The target is a bacterial stress-response A/B barrel domain-containing protein, or possibly one domain of it. The site is a patch where a helix lies beside a strand, offering hydrophobic side chains, a few charges and some exposed backbone. The binder is a nanobody. Structures and binding effects here may be plausible, but all are computed and none is measured.

Target sequence: MARVKHIALVQFKADTTPDQIDQVFSTLLDLSESIPGVEDFISGANNSPEGLAGGHTHAFVMTLTDAAARDAYLTHPEHQAFVQNYLPLIEKVTVVDFEL

Starting nanobody: EVQLVESGGGLVEAGGSLRLSCVASGLTFSLQSMAWFRQVPGQEREFVSHIVLLFDITYYADSVKGRFTISRDNAKNAMYLQMNELKPDDTAVYYCAASDKIVPDDPDEWDYGFWGQGTQVTVSS

Predicted complex (target, then binder):
């Protein structure tokens, strides 16, 4: 089974504070450690100088053991609670997944 | 540019059901939210139901809650409104709307940048 890269680009709302952003990614890191099948998680603020970010302010990349693990992560109750809790902070999200 | 095309409207007796469809085409990858609004001539557009495409999180106006269900099919770029227990007060032109931004609860028409041409729903008593 091929590993899956799950990549998300996030635009936070303009009035979202740095502390709120830290809380979002701290919570997401906790999820990556508690939900089975997540092998790796990295995130960061956009620092690209090219002007091609489409308004996205941050990104994260998660590695899942396979497509089934990716699907289980997406439907996991803790992940869904996280999304609903932080949805008010987010302007848009763009997601790309691919297999290794 | 996103194009939205509604279908499924018609004439139905009170207590009946209809299912509306909205098919999106064009640059649909940018969409984050979709909604149904309705309008009676001479009145402002009224919010009916809304779906955030991130995990299909749904919201309903109080007047339709429990009777209407919004859903979508990603493979078809389609959104649906199942309308049950229809009343004469539900008579209106129903519009599909979409936004390239996440629109949380309490939306209004100004949150949406893309609109269909509408489909007539008429509920007879």
């Amino acid at each position: 089974m091929a590993r899956v890269k799950h990549i998300a680009l996030v635009q936070f709302k303009a009035d979202t504070t740095p502390d709120q952003i830290d809380q979002v990614f701290s919570t997401l890191l906790d999820l990556s450690e508690s939900i089975p099948g997540v092998e790796d998680f990295i995130s960061g603020a956009n620092n690209s100088p090219e002007g091609l970010a489409g308004g996205h302010t941050h990104a994260f990349v998660m590695t899942l053991t396979d497509a089934a693990a990716r699907d289980a992560y997406l439907t996991h109750p803790e992940h869904q609670a996280f999304v609903q809790n932080y949805l008010p902070l987010i302007e848009k999200v763009t997601v790309v997944d691919f297999e290794l | 540019e996103v194009q939205l095309v509604e279908s499924g409207g018609g004439l139905v007796e009170a207590g009946g059901s209809l299912r509306l469809s909205c098919v999106a085409s064009g640059l649909t990858f940018s969409l984050q939210s979709m909604a149904w609004f309705r309008q009676v001539p001479g009145q402002e557009r009224e919010f009916v139901s809304h779906i955030v495409l991130l995990f299909d999180i749904t919201y309903y106006a109080d007047s339709v809650k429990g009777r209407f269900t919004i859903s979508r099919d990603n493979a078809k770029n389609a959104m649906y409104l199942q309308m049950n227990e229809l009343k004469p007060d539900d008579t209106a032109v129903y519009y599909c709307a979409a936004s390239d931004k996440i629109v949380p609860d309490d939306p209004d028409e100004w949150d949406y940048g893309f609109w269909g041409q509408g489909t007539q729903v008429t509920v007879s008593s």

Numbering runs sequentially along each chain, not by an antibody scheme. At the start, the nanobody's CDR2 covers the helical side: V52 and I57 rest on target L87, L54 on V83, and F55 on L74, H79 and V83. On the strand side, Q32 in CDR1 lies against target K92 and hydrogen-bonds to the backbone of V93. In CDR3, K101 forms a salt bridge with target E91, while I102 sits among target L87, I90, E91 and K92 and makes a main-chain hydrogen bond with E91. Each step mutates the best design so far, called the parent.

Step 1 combines L54V, D100N and I102H, and predicted affinity falls sharply. The variant cannot be placed reliably, so only the old contacts can guide us. Valine shortens the side chain that reached target V83, and histidine puts a polar ring where isoleucine met target L87 and I90. Either could hurt, whereas D100 only grazed target K92. The starting design remains the parent.

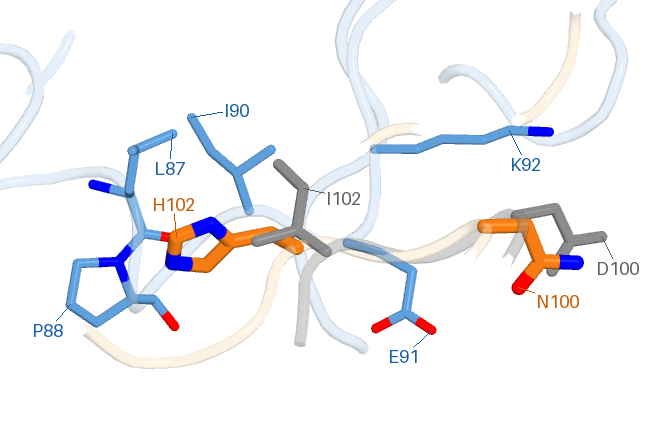
I102H and D100N beside target L87, I90, E91 and K92, with old side chains gray, new ones orange and target residues blue. Each close-up shows one of several predicted models, with close polar atoms joined by dashes; the description keeps to bonds found in a majority of the models.

In step 2, F55Y, I57G and P104A give a design that ranks far lower, again without a trustworthy pose. Glycine strips away the side chain covering target L87, tyrosine adds a hydroxyl to the ring by target L74 and V83, and alanine may loosen CDR3 where proline brushed target K13. Their effects cannot be separated.

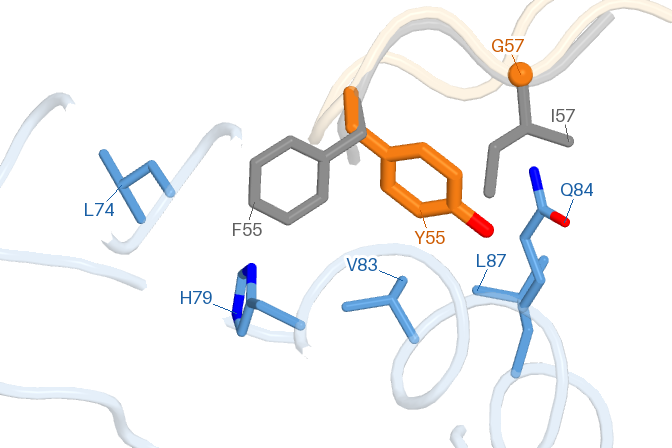
F55Y and I57G laid onto the parent's pose, near target L74, H79, V83 and L87.

Step 3 makes S30D and F55G, and the result is expected to be a stronger binder. Position 30 in CDR1 has no lasting target contact in either form. Position 55 gives up its ring contacts with target L74, H79 and V83 for a backbone hydrogen bond to Q80, and binder I57 now also reaches target Q84. Perhaps the smaller residue lets CDR2 settle better against the helix. Both mutations are carried forward.

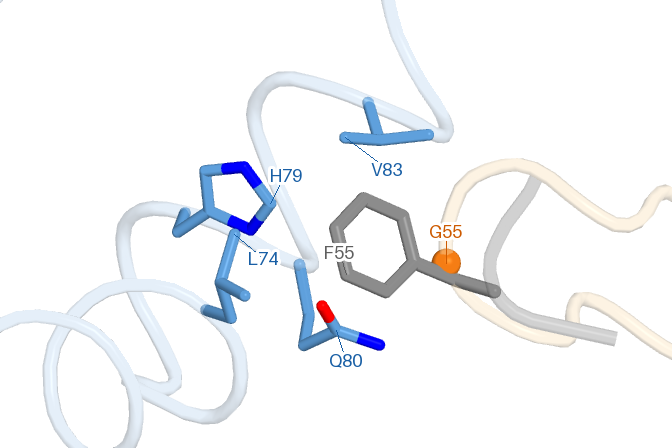
F55G with target L74, H79, Q80 and V83.

With I57S, K101R and I102M in step 4, predicted affinity is lower. Serine hydrogen-bonds to target Q84 but no longer covers L87. Arginine keeps the salt bridge to target E91 while nearing the like-charged K92, and methionine keeps the main-chain bond but loses touch with K92. Binder G55 also loses its bond to target Q80. A new salt bridge from binder D30 to target K92 apparently fails to compensate.

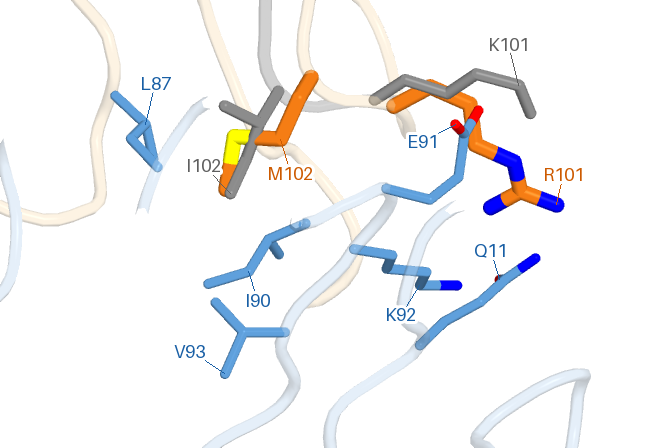
I102M and K101R beside target L87, I90, E91 and K92.

Step 5 introduces Q32Y, I57L and I102E, and is far inferior by the score. No dependable complex emerges. Glutamate at 102 would bring a charge against target L87 and I90, next to the already negative E91, and tyrosine may not reproduce glutamine's hydrogen bond to the backbone of target V93. Leucine at 57 is chemically milder, but is not tested alone.

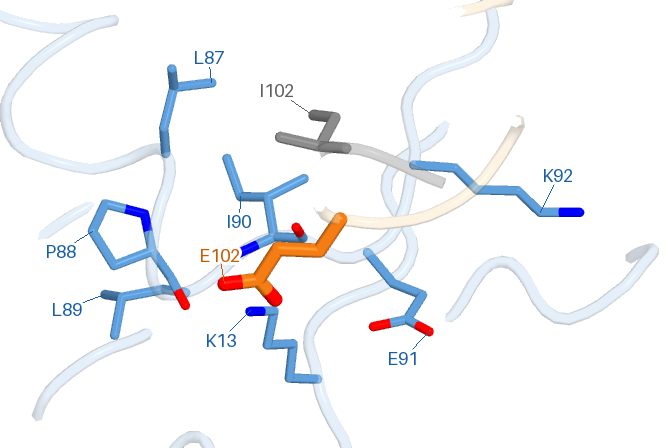
I102E laid onto the parent's pose, among target L87, I90, E91 and K92.

After D30I, D56G and P104G in step 6, predicted affinity falls a long way and the placement becomes uncertain. The contacts do not explain this, since neither aspartate steadily engages the target and P104 only skims target K13. Two new glycines might make the loops too flexible.

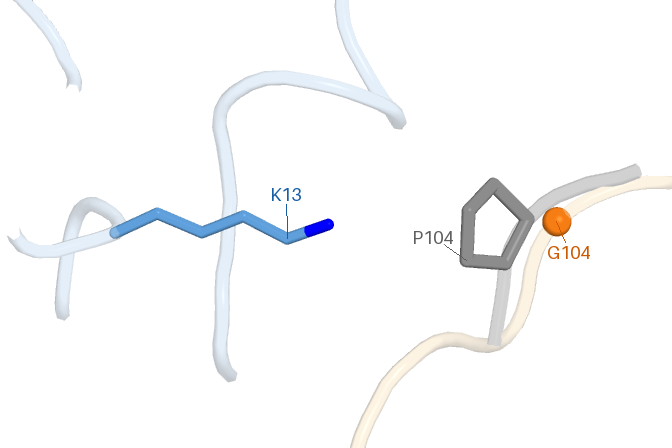
P104G laid onto the parent's pose, near target K13.

Step 7, with G55D, D105E and Y112F, ranks higher. Aspartate at 55 rests against target V83 in place of glycine's hydrogen bond to Q80. The two CDR3 positions have no persistent target contact before or after, though they could influence the shape of the loop. The source of the gain is unclear, and all three mutations enter the parent.

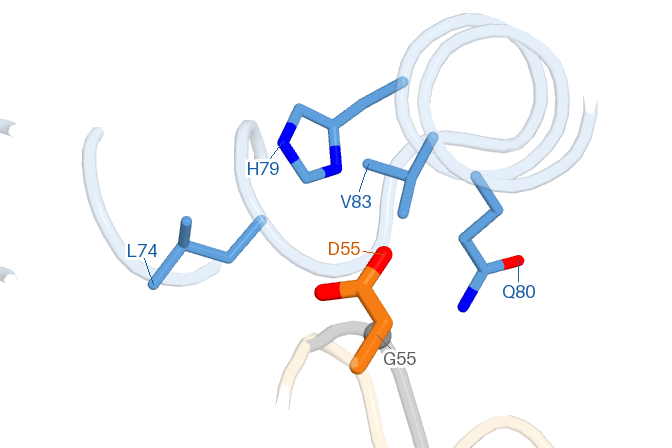
G55D with target L74, H79, Q80 and V83.

K101R and D108E, in step 8, leave predicted affinity about the same. In this parent K101 lies against target E91 without a salt bridge; arginine forms one, while position 108 stays out of steady contact. An exposed ion pair often gains little over solvation by water, which may be the case here. The parent is kept.

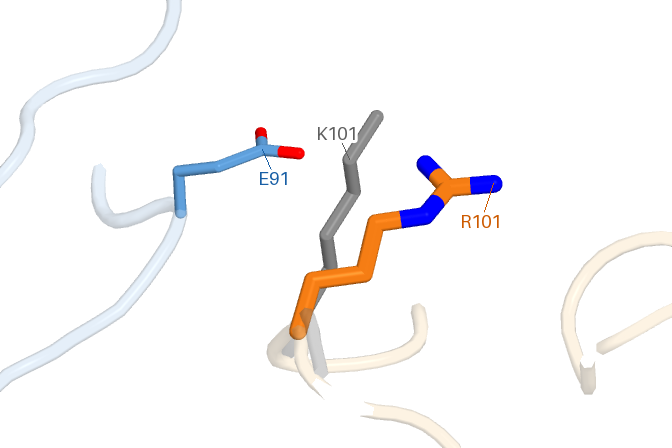
K101R beside target E91.

Step 9 pairs D55K with K101R, and the variant is expected to be a much weaker binder. Lysine retains the contact with target V83, adds H79 and hydrogen-bonds to the backbone of L74. Arginine again pairs with target E91, now close to the positive K92, and the pose shifts. Because K101R was tolerated in step 8, suspicion falls on the lysine or on the combination. Its extra contacts may come at the cost of the overall fit.

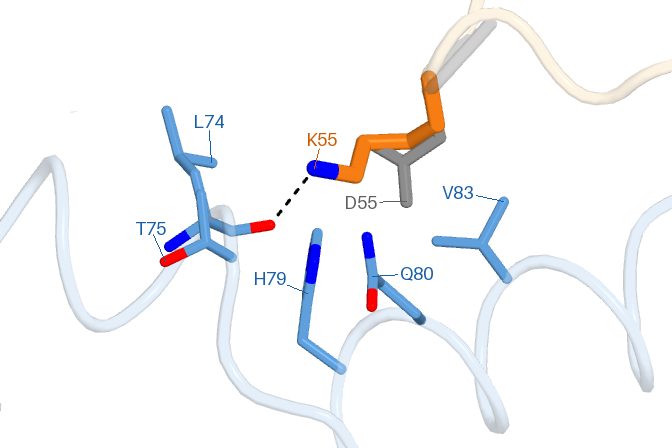
D55K among target L74, H79, Q80 and V83.

In step 10 the mutations are D55G, V103P and W110E, and predicted affinity rises. Glycine trades the contact with target V83 for the backbone hydrogen bond to Q80 again, and binder Y59 comes to rest on target L87. Positions 103 and 110 make no steady contact in either form, although proline might stiffen the loop next to I102. This becomes the parent. It differs from the step 3 design only at four CDR3 positions outside the contact surface, so as a group those appear to help indirectly.

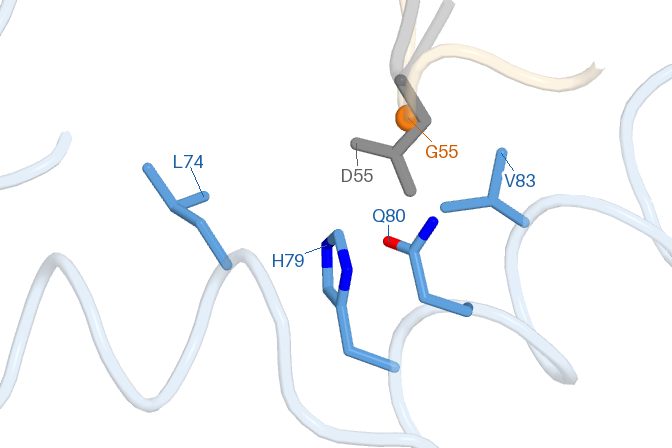
D55G with target L74, H79, Q80 and V83.

Step 11 brings V52I, I57V and K101E, and ranks lower. Isoleucine at 52 still meets target L87. The parent's I57 spans target V83, Q84 and L87, but the shorter valine loses V83. Glutamate at 101 stays against target E91, setting two negative charges side by side. Thinner packing and repulsion are both plausible costs.

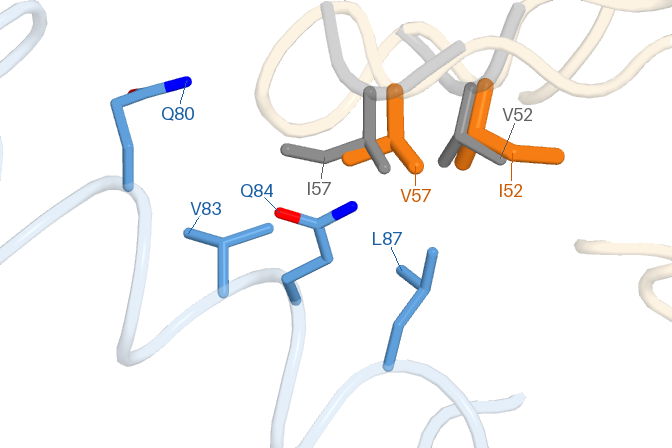
I57V and V52I beside target Q80, V83, Q84 and L87.

For L54G and G55H, in step 12, predicted affinity is much lower. The parent's L54 bridges helix and strand by touching target V83, L87 and V93, and glycine loses all of that. Histidine at 55 lies on target H79 and V83 but lacks the bond to Q80. A ring next door seems to be no substitute for the leucine, and may be a burden itself.

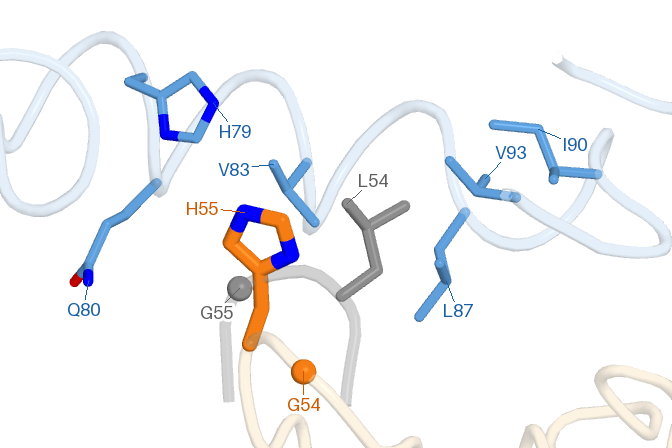
G55H and L54G with target H79, Q80, V83, L87 and V93.

Step 13 makes V52M, L54W and G55N, a combination that is far inferior by the score and has no reliable placement. All three enlarge CDR2 residues that already meet the target, at L87, V83, V93 or Q80. Crowding is a reasonable guess, particularly with a ring as large as tryptophan's.

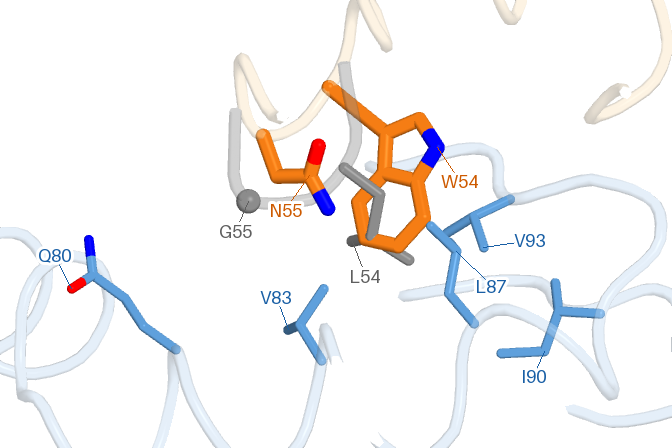
L54W and G55N near target Q80, V83, L87 and V93.

With L54D and Y59L in step 14, predicted affinity falls steeply, and the pose is too uncertain to read. Aspartate would have to shed water to occupy leucine's place among target V83, L87 and V93, none of which can balance its charge. The tyrosine ring that lay on target L87 is removed as well.

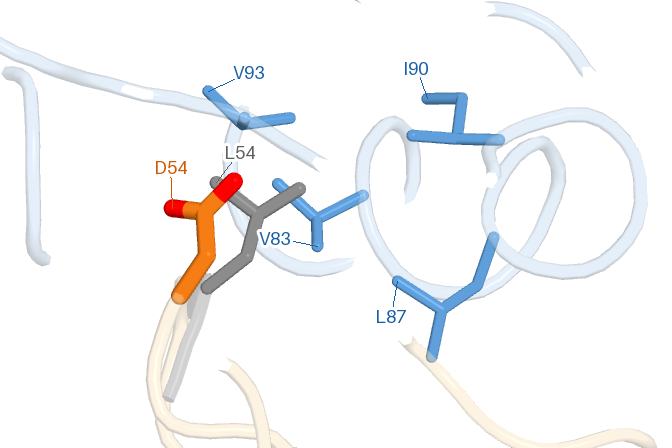
L54D among target V83, L87, I90 and V93.

Step 15 combines Q32H, G55T and I102Y, and ranks far lower. There is no convincing complex to inspect, but each mutation alters a hydrogen-bonding position: 32 bonded to target V93, 55 to Q80 and 102 to E91. Rings or a branched side chain could upset the close approach that these bonds need.

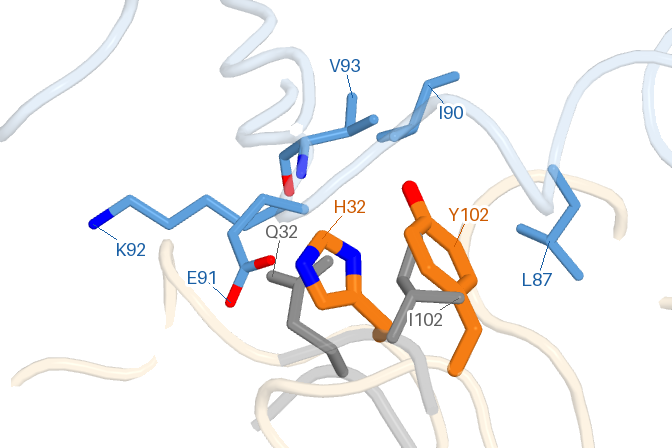
I102Y and Q32H beside target L87, I90, E91, K92 and V93.

In step 16, G55Q and Y59K yield what is expected to be a weaker binder. Glutamine hydrogen-bonds to target H79 and the backbone of L74 and lies along Q80 and V83, replacing glycine's backbone bond. Lysine at 59 loses tyrosine's contact with target L87. The new polar contacts apparently do not repay these losses.

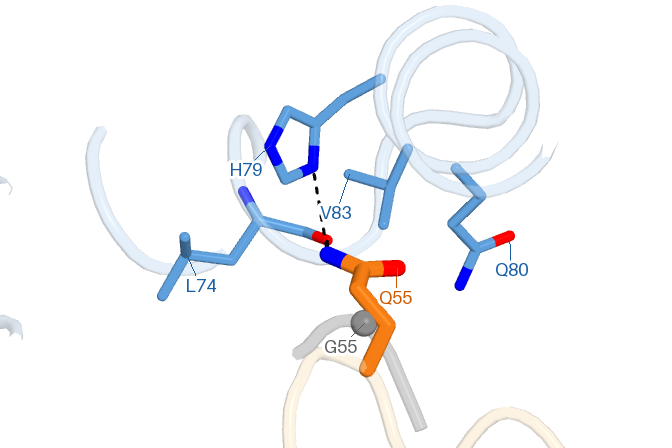
G55Q with target L74, H79, Q80 and V83.

The best design overall is the one from step 10, which carries S30D, F55G, V103P, D105E, W110E and Y112F relative to the start. It ranks far higher than the starting nanobody, and its interface is predicted with moderate confidence.

Its sequence: EVQLVESGGGLVEAGGSLRLSCVASGLTFDLQSMAWFRQVPGQEREFVSHIVLLGDITYYADSVKGRFTISRDNAKNAMYLQMNELKPDDTAVYYCAASDKIPPEDPDEEDFGFWGQGTQVTVSS

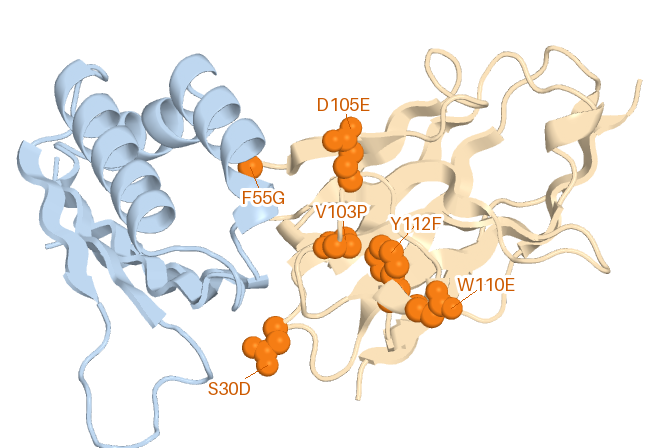
The whole final complex, with the target pale blue, the binder pale orange and side chains that differ from the start as orange spheres.

What the predictions favor against this target is hydrophobic cover for its V83, L87, I90 and V93, supplied by medium-sized aliphatic side chains at binder V52, L54, I57 and I102, with the ring of Y59 joining in on L87. Hydrogen bonds flank that patch, from binder Q32 to the backbone of target V93, from the I102 main chain to E91, and from the G55 backbone to Q80. Position 55 does best with a small residue, glycine or aspartate, and position 101 accepts lysine or arginine beside target E91. CDR3 positions outside the contact surface are also worth varying.

The predictions disfavor designs that shrink, greatly enlarge or add polarity to the aliphatic residues, put an acid opposite target E91, or place a long side chain at 55, even when it adds contacts. Both designs that replace binder P104 also fare badly. Because the mutations always come in groups, each of these single-position preferences remains an inference.